# Fitting a minibinder to a TIGR02301 family protein

The binder covers a mostly helical surface of its target, a TIGR02301 family protein. Methionine, alanine and valine side chains form a nonpolar patch there, bordered by polar and charged residues. All structures and effects on binding here are computational predictions, not experimental measurements.

Target sequence: MRYPFLMAGLLLIAAPAQAADDHTRSTYVTIVLQAFAAKVQCPNTDVAYQDLVQRAQQMQLPDGTTEQVRKAIAWMHTGGKMGEKQADDVMAEVAVATQMTDLDQRRLGMSNWCEKQKTSLAGLIRSKGG

Starting binder, 79 residues: MSDDFYDEELEIAKKKGYLSSKNGLAYIRRLLIRFLRKYPGFSKKTVRKMLIIIARRLGAEEAIDELFEVLEEVMEEIQ

This is the structural model for those sequences.
């Protein structure tokens, strides 16, 4: 019989889903951070919060992830006056997203950065109603 | 202003091997000093996790131990 024991080797393959989950949440944190930054810093811009929640569900993130990230962002950016400090890994992801957004805004200028968000965050930010 | 240096050095930091070099570590030192002054409530543990994420994005995971040493030095400096 010439069948090798290849089936035993399948258990040694690292699951790519764990690496993808790390990237997935970090990507989502950036999306939420940029949406709220656009609301604060861009004219006539609001956050479509329920669409952010739906995006987290589409990305298979746990229920409550949107609110967790919002609280972390508020805590970091208000010096603890608002929001709620989250677990270290979430806070680290918010910190990275903040640094990358700050660099992007400085590189593009705020006006160009705001225009970029209309495309990159389509369906997640909206014009304030008239 | 003083924050403009981040844009140029970030582009250099994307090059392979940069973060383990003398210049790359100096860039991370300046980034950490500014970050911790602006956001002082972060623990060392959280900042280490931030550095791991940055290293992964830049393809520089081999530099993580050196980045941690820079963090130790920065936190002693700004205490």
């Amino acid at each position: 019989m010439r069948y090798p024991f290849l089936m035993a080797g399948l258990l040694l393959i690292a699951a790519p889903a764990q690496a993808a989950d790390d990237h997935t949440r970090s990507t989502y944190v950036t999306i939420v951070l940029q949406a709220f930054a656009a609301k604060v810093q861009c004219p006539n811009t609001d956050v479509a919060y329920q669409d952010l929640v739906q995006r987290a569900q589409q990305m298979q993130l746990p229920d409550g992830t949107t609110e967790q990230v919002r609280k972390a962002i508020a805590w970091m950016h208000t010096g603890g006056k608002m929001g709620e400090k989250q677990a270290d890994d979430v806070m680290a992801e918010v910190a990275v997203a903040t640094q990358m957004t700050d660099l992007d805004q400085r590189r593009l200028g705020m006006s160009n950065w705001c225009e970029k968000q209309k495309t990159s965050l389509a369906g997640l930010i909206r014009s304030k109603g008239g | 202003m003083s924050d403009d240096f981040y844009d140029e050095e970030l582009e250099i930091a994307k090059k392979k091997g940069y973060l383990s070099s003398k210049n790359g570590l100096a860039y991370i030192r300046r980034l950490l000093i500014r970050f911790l002054r602006k956001y002082p409530g972060f623990s060392k543990k959280t900042v280490r996790k931030m550095l791991i994420i940055i290293a992964r994005r830049l393809g520089a995971e081999e530099a993580i131990d050196e980045l941690f040493e820079v963090l130790e030095e920065v936190m002693e400096e700004i205490q």

Initially, binder residues F35, Y39 and F42 gather around target M76, while the binder's third helix runs along target residues from D88 to V96. Each design is made from the parent, the best design so far. Target residues are always marked as such; all others belong to the binder.

## 1. What does D7L/F35M/M50V do?

It ranks far lower than the starting binder, with no reliable pose. In the parent, D7 has no steady contact, F35 rests on target M76, A95 and Q99, and M50 covers target A95 and V96. Losing the ring or shortening M50 could loosen this packing.

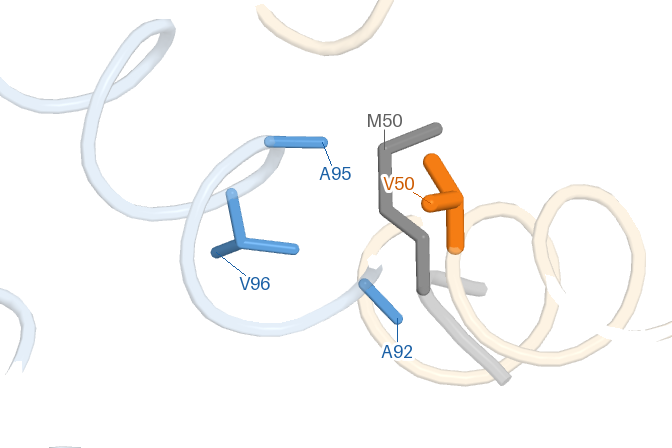
M50V beside target A92, A95 and V96, with the old side chain gray, the new one orange and target residues blue. Dashes in these pictures mark polar contacts in a single prediction; the description keeps to bonds found in a majority of the models.

## 2. How does D7K fare?

Computed binding goes down. Neither residue at this first-helix position holds a target contact, although the binder shifts and Y39 reaches target H77. The contacts do not explain the decline.

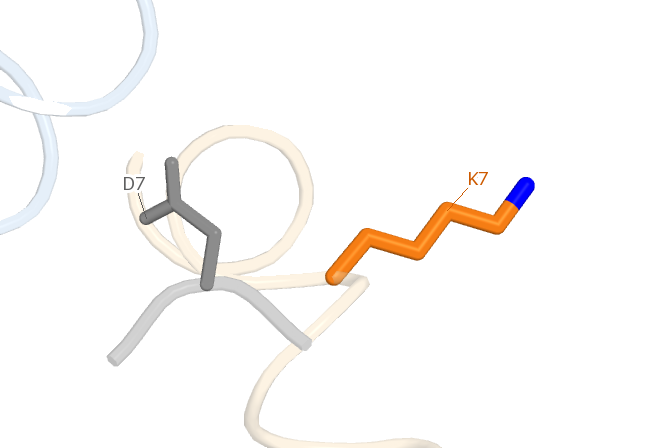
D7K, with the old binder overlaid on the new pose and no target residue nearby.

## 3. What happens with F35Y?

The mutation is predicted to destabilize the complex severely, leaving its arrangement uncertain. Tyrosine adds only a hydroxyl to the second-helix ring that lies on target M76, A95 and Q99. That polar group may be hard to accommodate there.

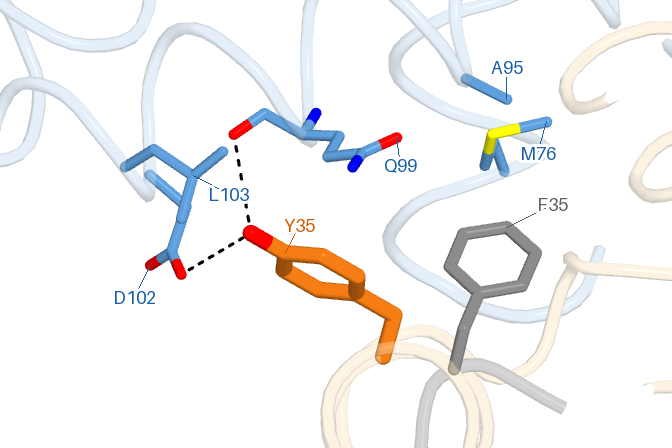
F35Y among target M76, A95, Q99, D102 and L103.

## 4. Where does D3Q/M50Q/R57F rank?

It ranks far lower and cannot be placed reliably. D3 has no lasting contact, but M50Q makes the side chain over target A95 and V96 polar, and R57F removes the group that hydrogen-bonds to target S26. Either could be costly.

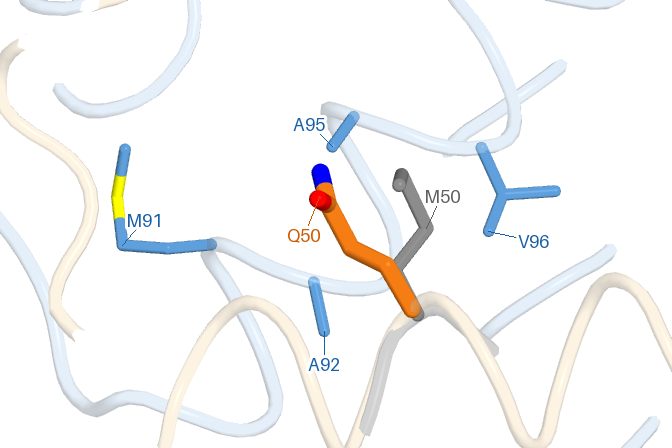
M50Q overlaid on the parent's pose, near target M91, A92, A95 and V96.

## 5. What follows from D3W/Y39L/M50I?

Computed binding drops sharply, and no convincing pose emerges. Beyond enlarging position 3, the design removes the loop ring lying on target M76 and T98 and swaps flexible M50 for branched isoleucine. Nonpolar character alone may not be enough at these contacts.

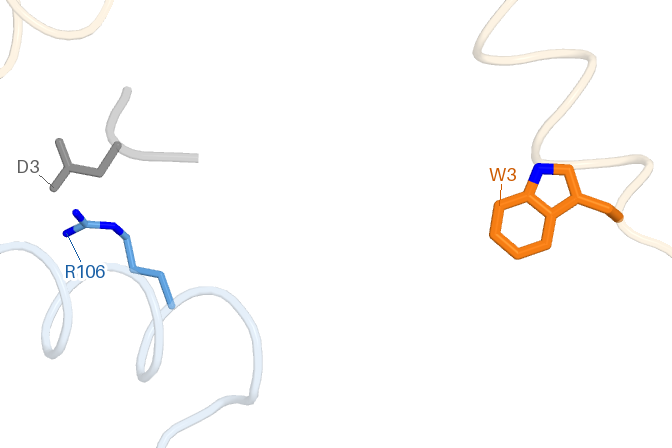
D3W overlaid on the parent's pose, near target R106.

## 6. What is the effect of D4E?

It is predicted to improve binding, and this design becomes the parent. Glutamate keeps the negative charge and lengthens this first-helix side chain by one carbon. Neither version steadily touches the target, so contacts offer no explanation.

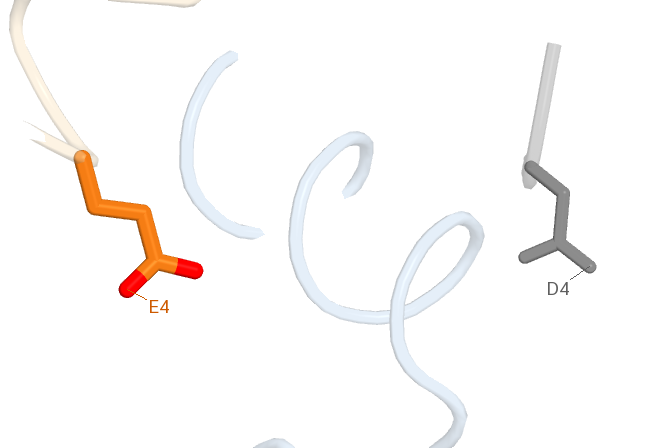
D4E, with the old binder overlaid on the new pose and no target residue in range.

## 7. How does F5Y/Y39I/K45M compare?

This design underperforms badly in silico, with no dependable pose. F5 has no regular target partner, but Y39I removes the ring on target M76 and T98, and K45M removes the charge that pairs with target D88. Their effects cannot be separated.

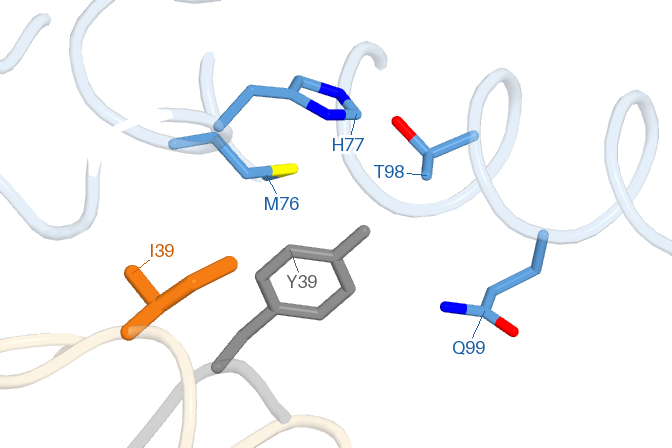
Y39I near target M76, H77, T98 and Q99.

## 8. What does L67I change?

It is predicted to impair binding greatly. Position 67, in the fourth helix, holds no target contact before or after, and a new contact between I54 and target V96 does not account for the loss. Isoleucine's branching near the backbone might disturb the binder's own packing.

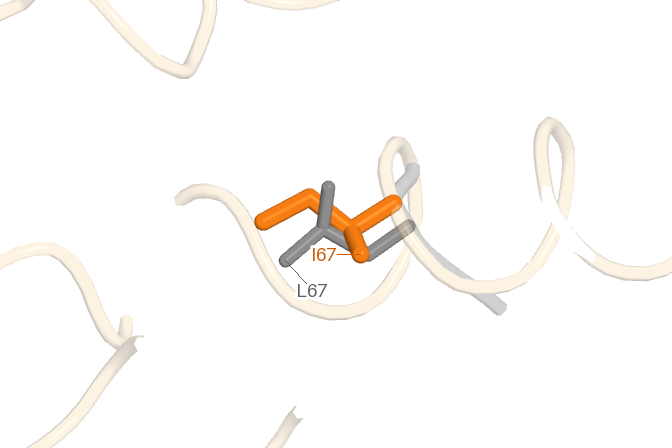
L67I, with no target residue close enough to draw.

## 9. How does F5I/L10V/L31F perform?

It ranks about level with the parent, which stays. Positions 5 and 10 have no steady contacts, while F31 packs against target Q99, which leucine only grazes. K49 gains target D89 and R34 leaves the like-charged target R106, but Y39 loses target T98. These changes may offset one another.

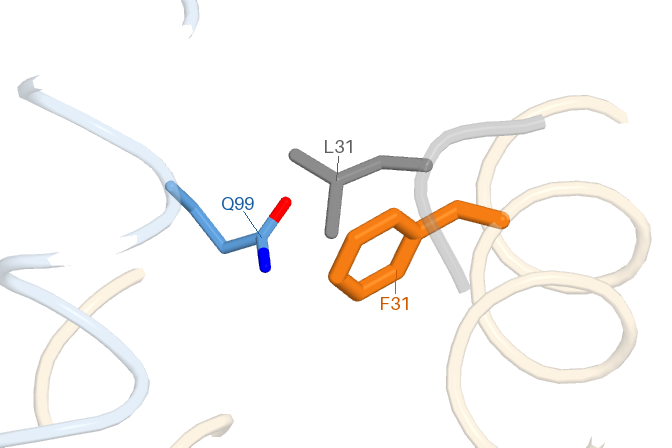
L31F beside target Q99.

## 10. What comes of Y27I/F42Y/R57D?

Computed binding falls steeply, and the pose is unresolved. Y27 only brushes target L103, whereas F42 nestles among target W75, M76, M91 and A95, where a hydroxyl may fit poorly. Short, acidic D57 is also unlikely to preserve arginine's hydrogen bond to target S26.

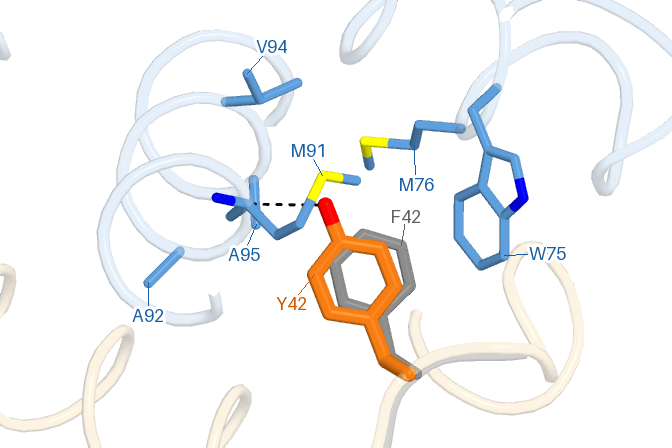
F42Y among target W75, M76, M91 and A95.

## 11. Where does F42L/K49R/E62D rank?

It ranks higher, and all three mutations carry forward. The smaller L42 keeps only target M76 from the ring's contacts, R49 lies against target D88 as lysine did, and position 62 still has no steady partner.

The binder also shifts: F35 reaches target T98, while K38 forms a salt bridge and Y39 a hydrogen bond with target D102. A smaller loop residue may allow this reseating, but no mutation is tested alone here.

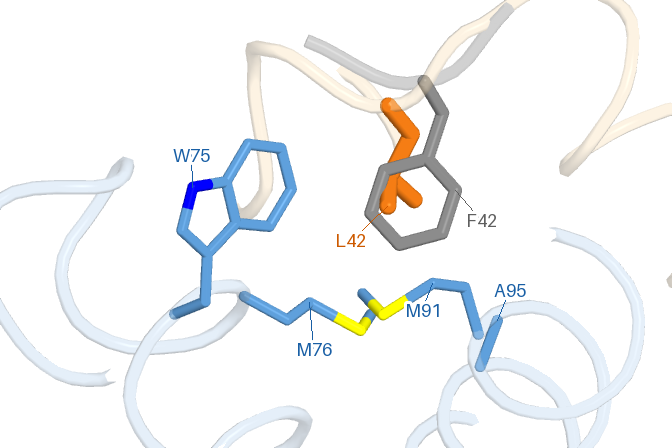
F42L near target W75, M76, M91 and A95.

## 12. What does the reversal R49K do?

Computed binding is essentially unchanged, so the parent keeps R49. Both long, positive side chains rest against the acidic target D88, suggesting that arginine is not the source of the previous gain.

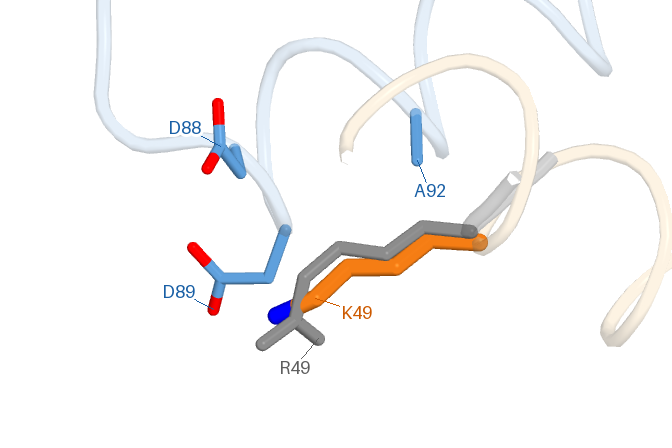
R49K beside target D88, D89 and A92.

## 13. How does R34T/F35Y/K45R fare?

The combination is predicted to destabilize the complex. T34 removes a positive charge near target R106, Y35 hydrogen-bonds to the backbone of target A95, and R45 keeps the salt bridge to target D88. However, the binder moves, and T46 loses both its hydrogen bond to target D88 and its packing against target A92. Those losses may outweigh the gains.

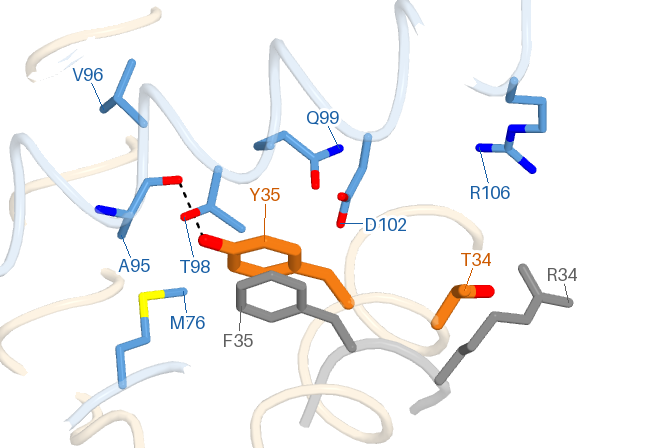
F35Y and R34T near target M76, A95, T98, Q99 and R106.

## 14. What happens with D3L/Y39M/M50A?

This design ranks far lower, without a trustworthy pose. In this parent, D3 forms a salt bridge with target R107, and Y39 touches target M76, H77 and T98 while hydrogen-bonding to target D102. The mutations remove both polar groups, and alanine probably cannot replace M50's cover of target A95 and V96.

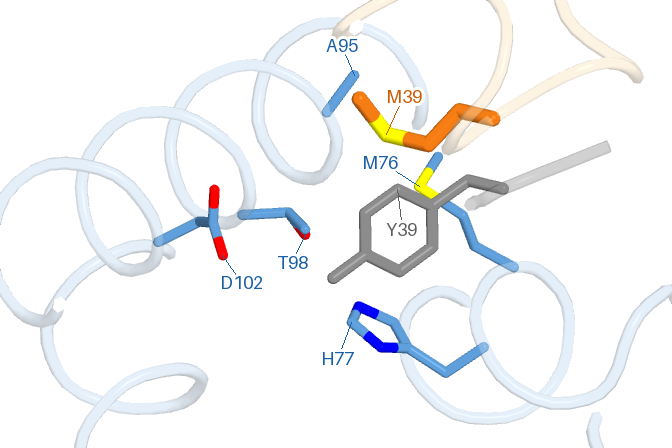
Y39M near target M76, H77, A95, T98 and D102.

## 15. What does Y39E do on its own?

It is predicted to impair binding severely, and the binder finds no clear placement. Glutamate lacks the ring that lies on target M76, H77 and T98, and its charge may be repelled by target D102.

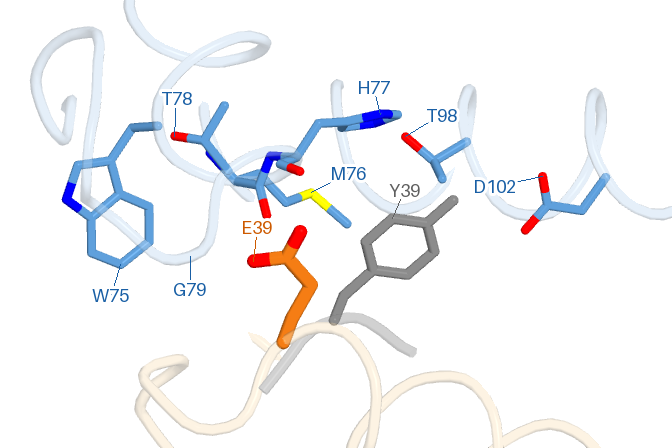
Y39E overlaid on the parent's pose, near target M76, H77, T98 and D102.

## 16. How does S43N compare?

It underperforms the parent in silico. Both residues only skim target K85 and D88, but Y39 loses its hydrogen bond to target D102. The larger asparagine may disturb the loop that carries Y39.

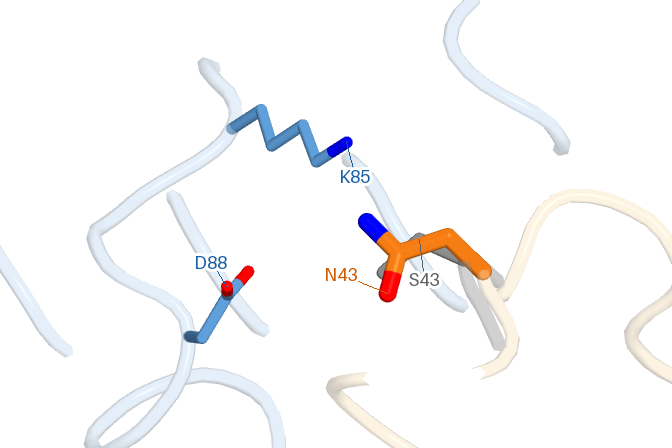
S43N beside target K85 and D88.

## 17. What follows from L10V/L31F/R49K?

Together they are predicted to stabilize the complex, making this the new parent. V10 has no steady contact, F31 settles against target Q99, and K49 touches target D89 as well as D88. The pose shifts, and S43 gains a hydrogen bond to target D88.

Each mutation also appears in design 9 or 12, both about level with their parents, so the benefit seems to depend on the surrounding sequence.

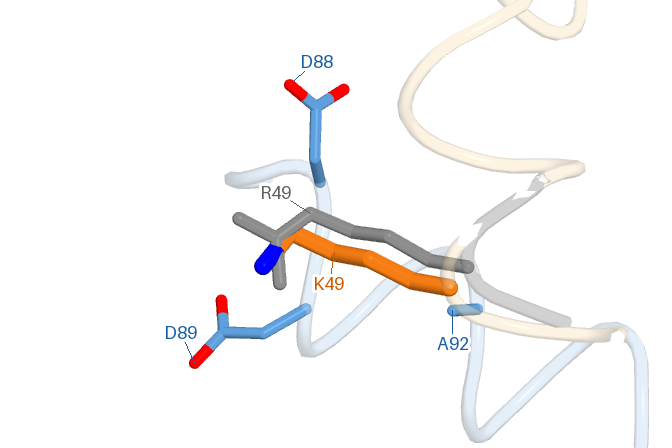
R49K with target D88, D89 and A92.

## 18. How does R34E/F35S/G41W perform?

Computed binding goes down. E34 scarcely reaches target R106, and S35 trades packing against target M76 and A95 for a hydrogen bond to target Q99. W41 contacts target W75, M76 and G79 and hydrogen-bonds to the backbone of target M76, but G41's backbone bond to target K85 disappears. In the shifted pose, Y39 also leaves target H77. The new contacts apparently fail to compensate.

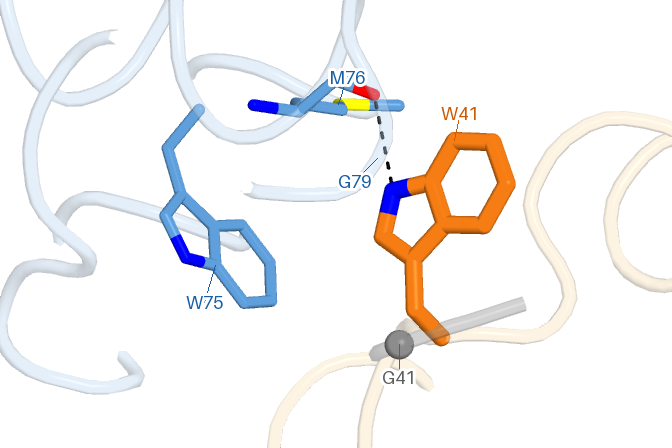
G41W beside target W75, M76 and G79.

## What this target wants from a binder

Design 17 is the best overall. It carries D4E/L10V/L31F/F42L/E62D, ranks far higher than the start and has a confidently predicted interface.

Final sequence: MSDEFYDEEVEIAKKKGYLSSKNGLAYIRRFLIRFLRKYPGLSKKTVRKMLIIIARRLGAEDAIDELFEVLEEVMEEIQ

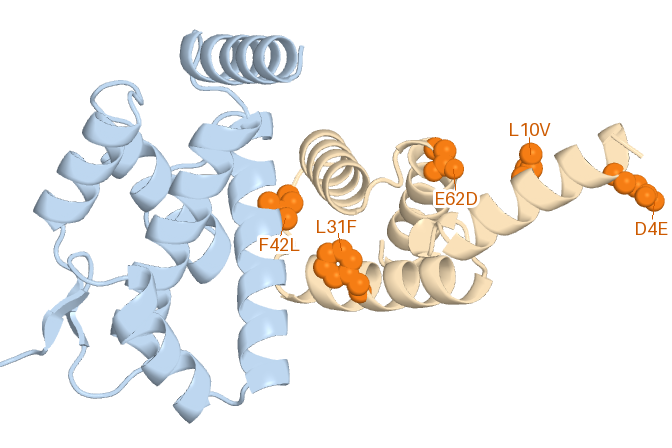
The final complex, with the target pale blue, the binder pale orange and side chains that differ from the start as orange spheres.

The predictions favor a cluster of F35, Y39 and L42 around target M76, with F31 against target Q99. Single mutations support phenylalanine at 35 and tyrosine at 39, whereas L42 and F31 are supported only in combinations.

Along the third helix, the favored models keep nonpolar M50 and I53 over target V96, positive side chains at 45 and 49 near target D88, and a hydrogen bond from R57 to target S26. Small hydroxyl-bearing S43 and T46 bond to target D88, and G41's backbone to target K85.

The predictions argue against a hydroxyl at 35, an acid at 39 and asparagine at 43. Every replacement of M50 also ranks far lower, though always alongside other mutations. Positions without steady contacts deserve care too: the calculations favor glutamate over aspartate at 4, and disfavor lysine at 7 and isoleucine at 67.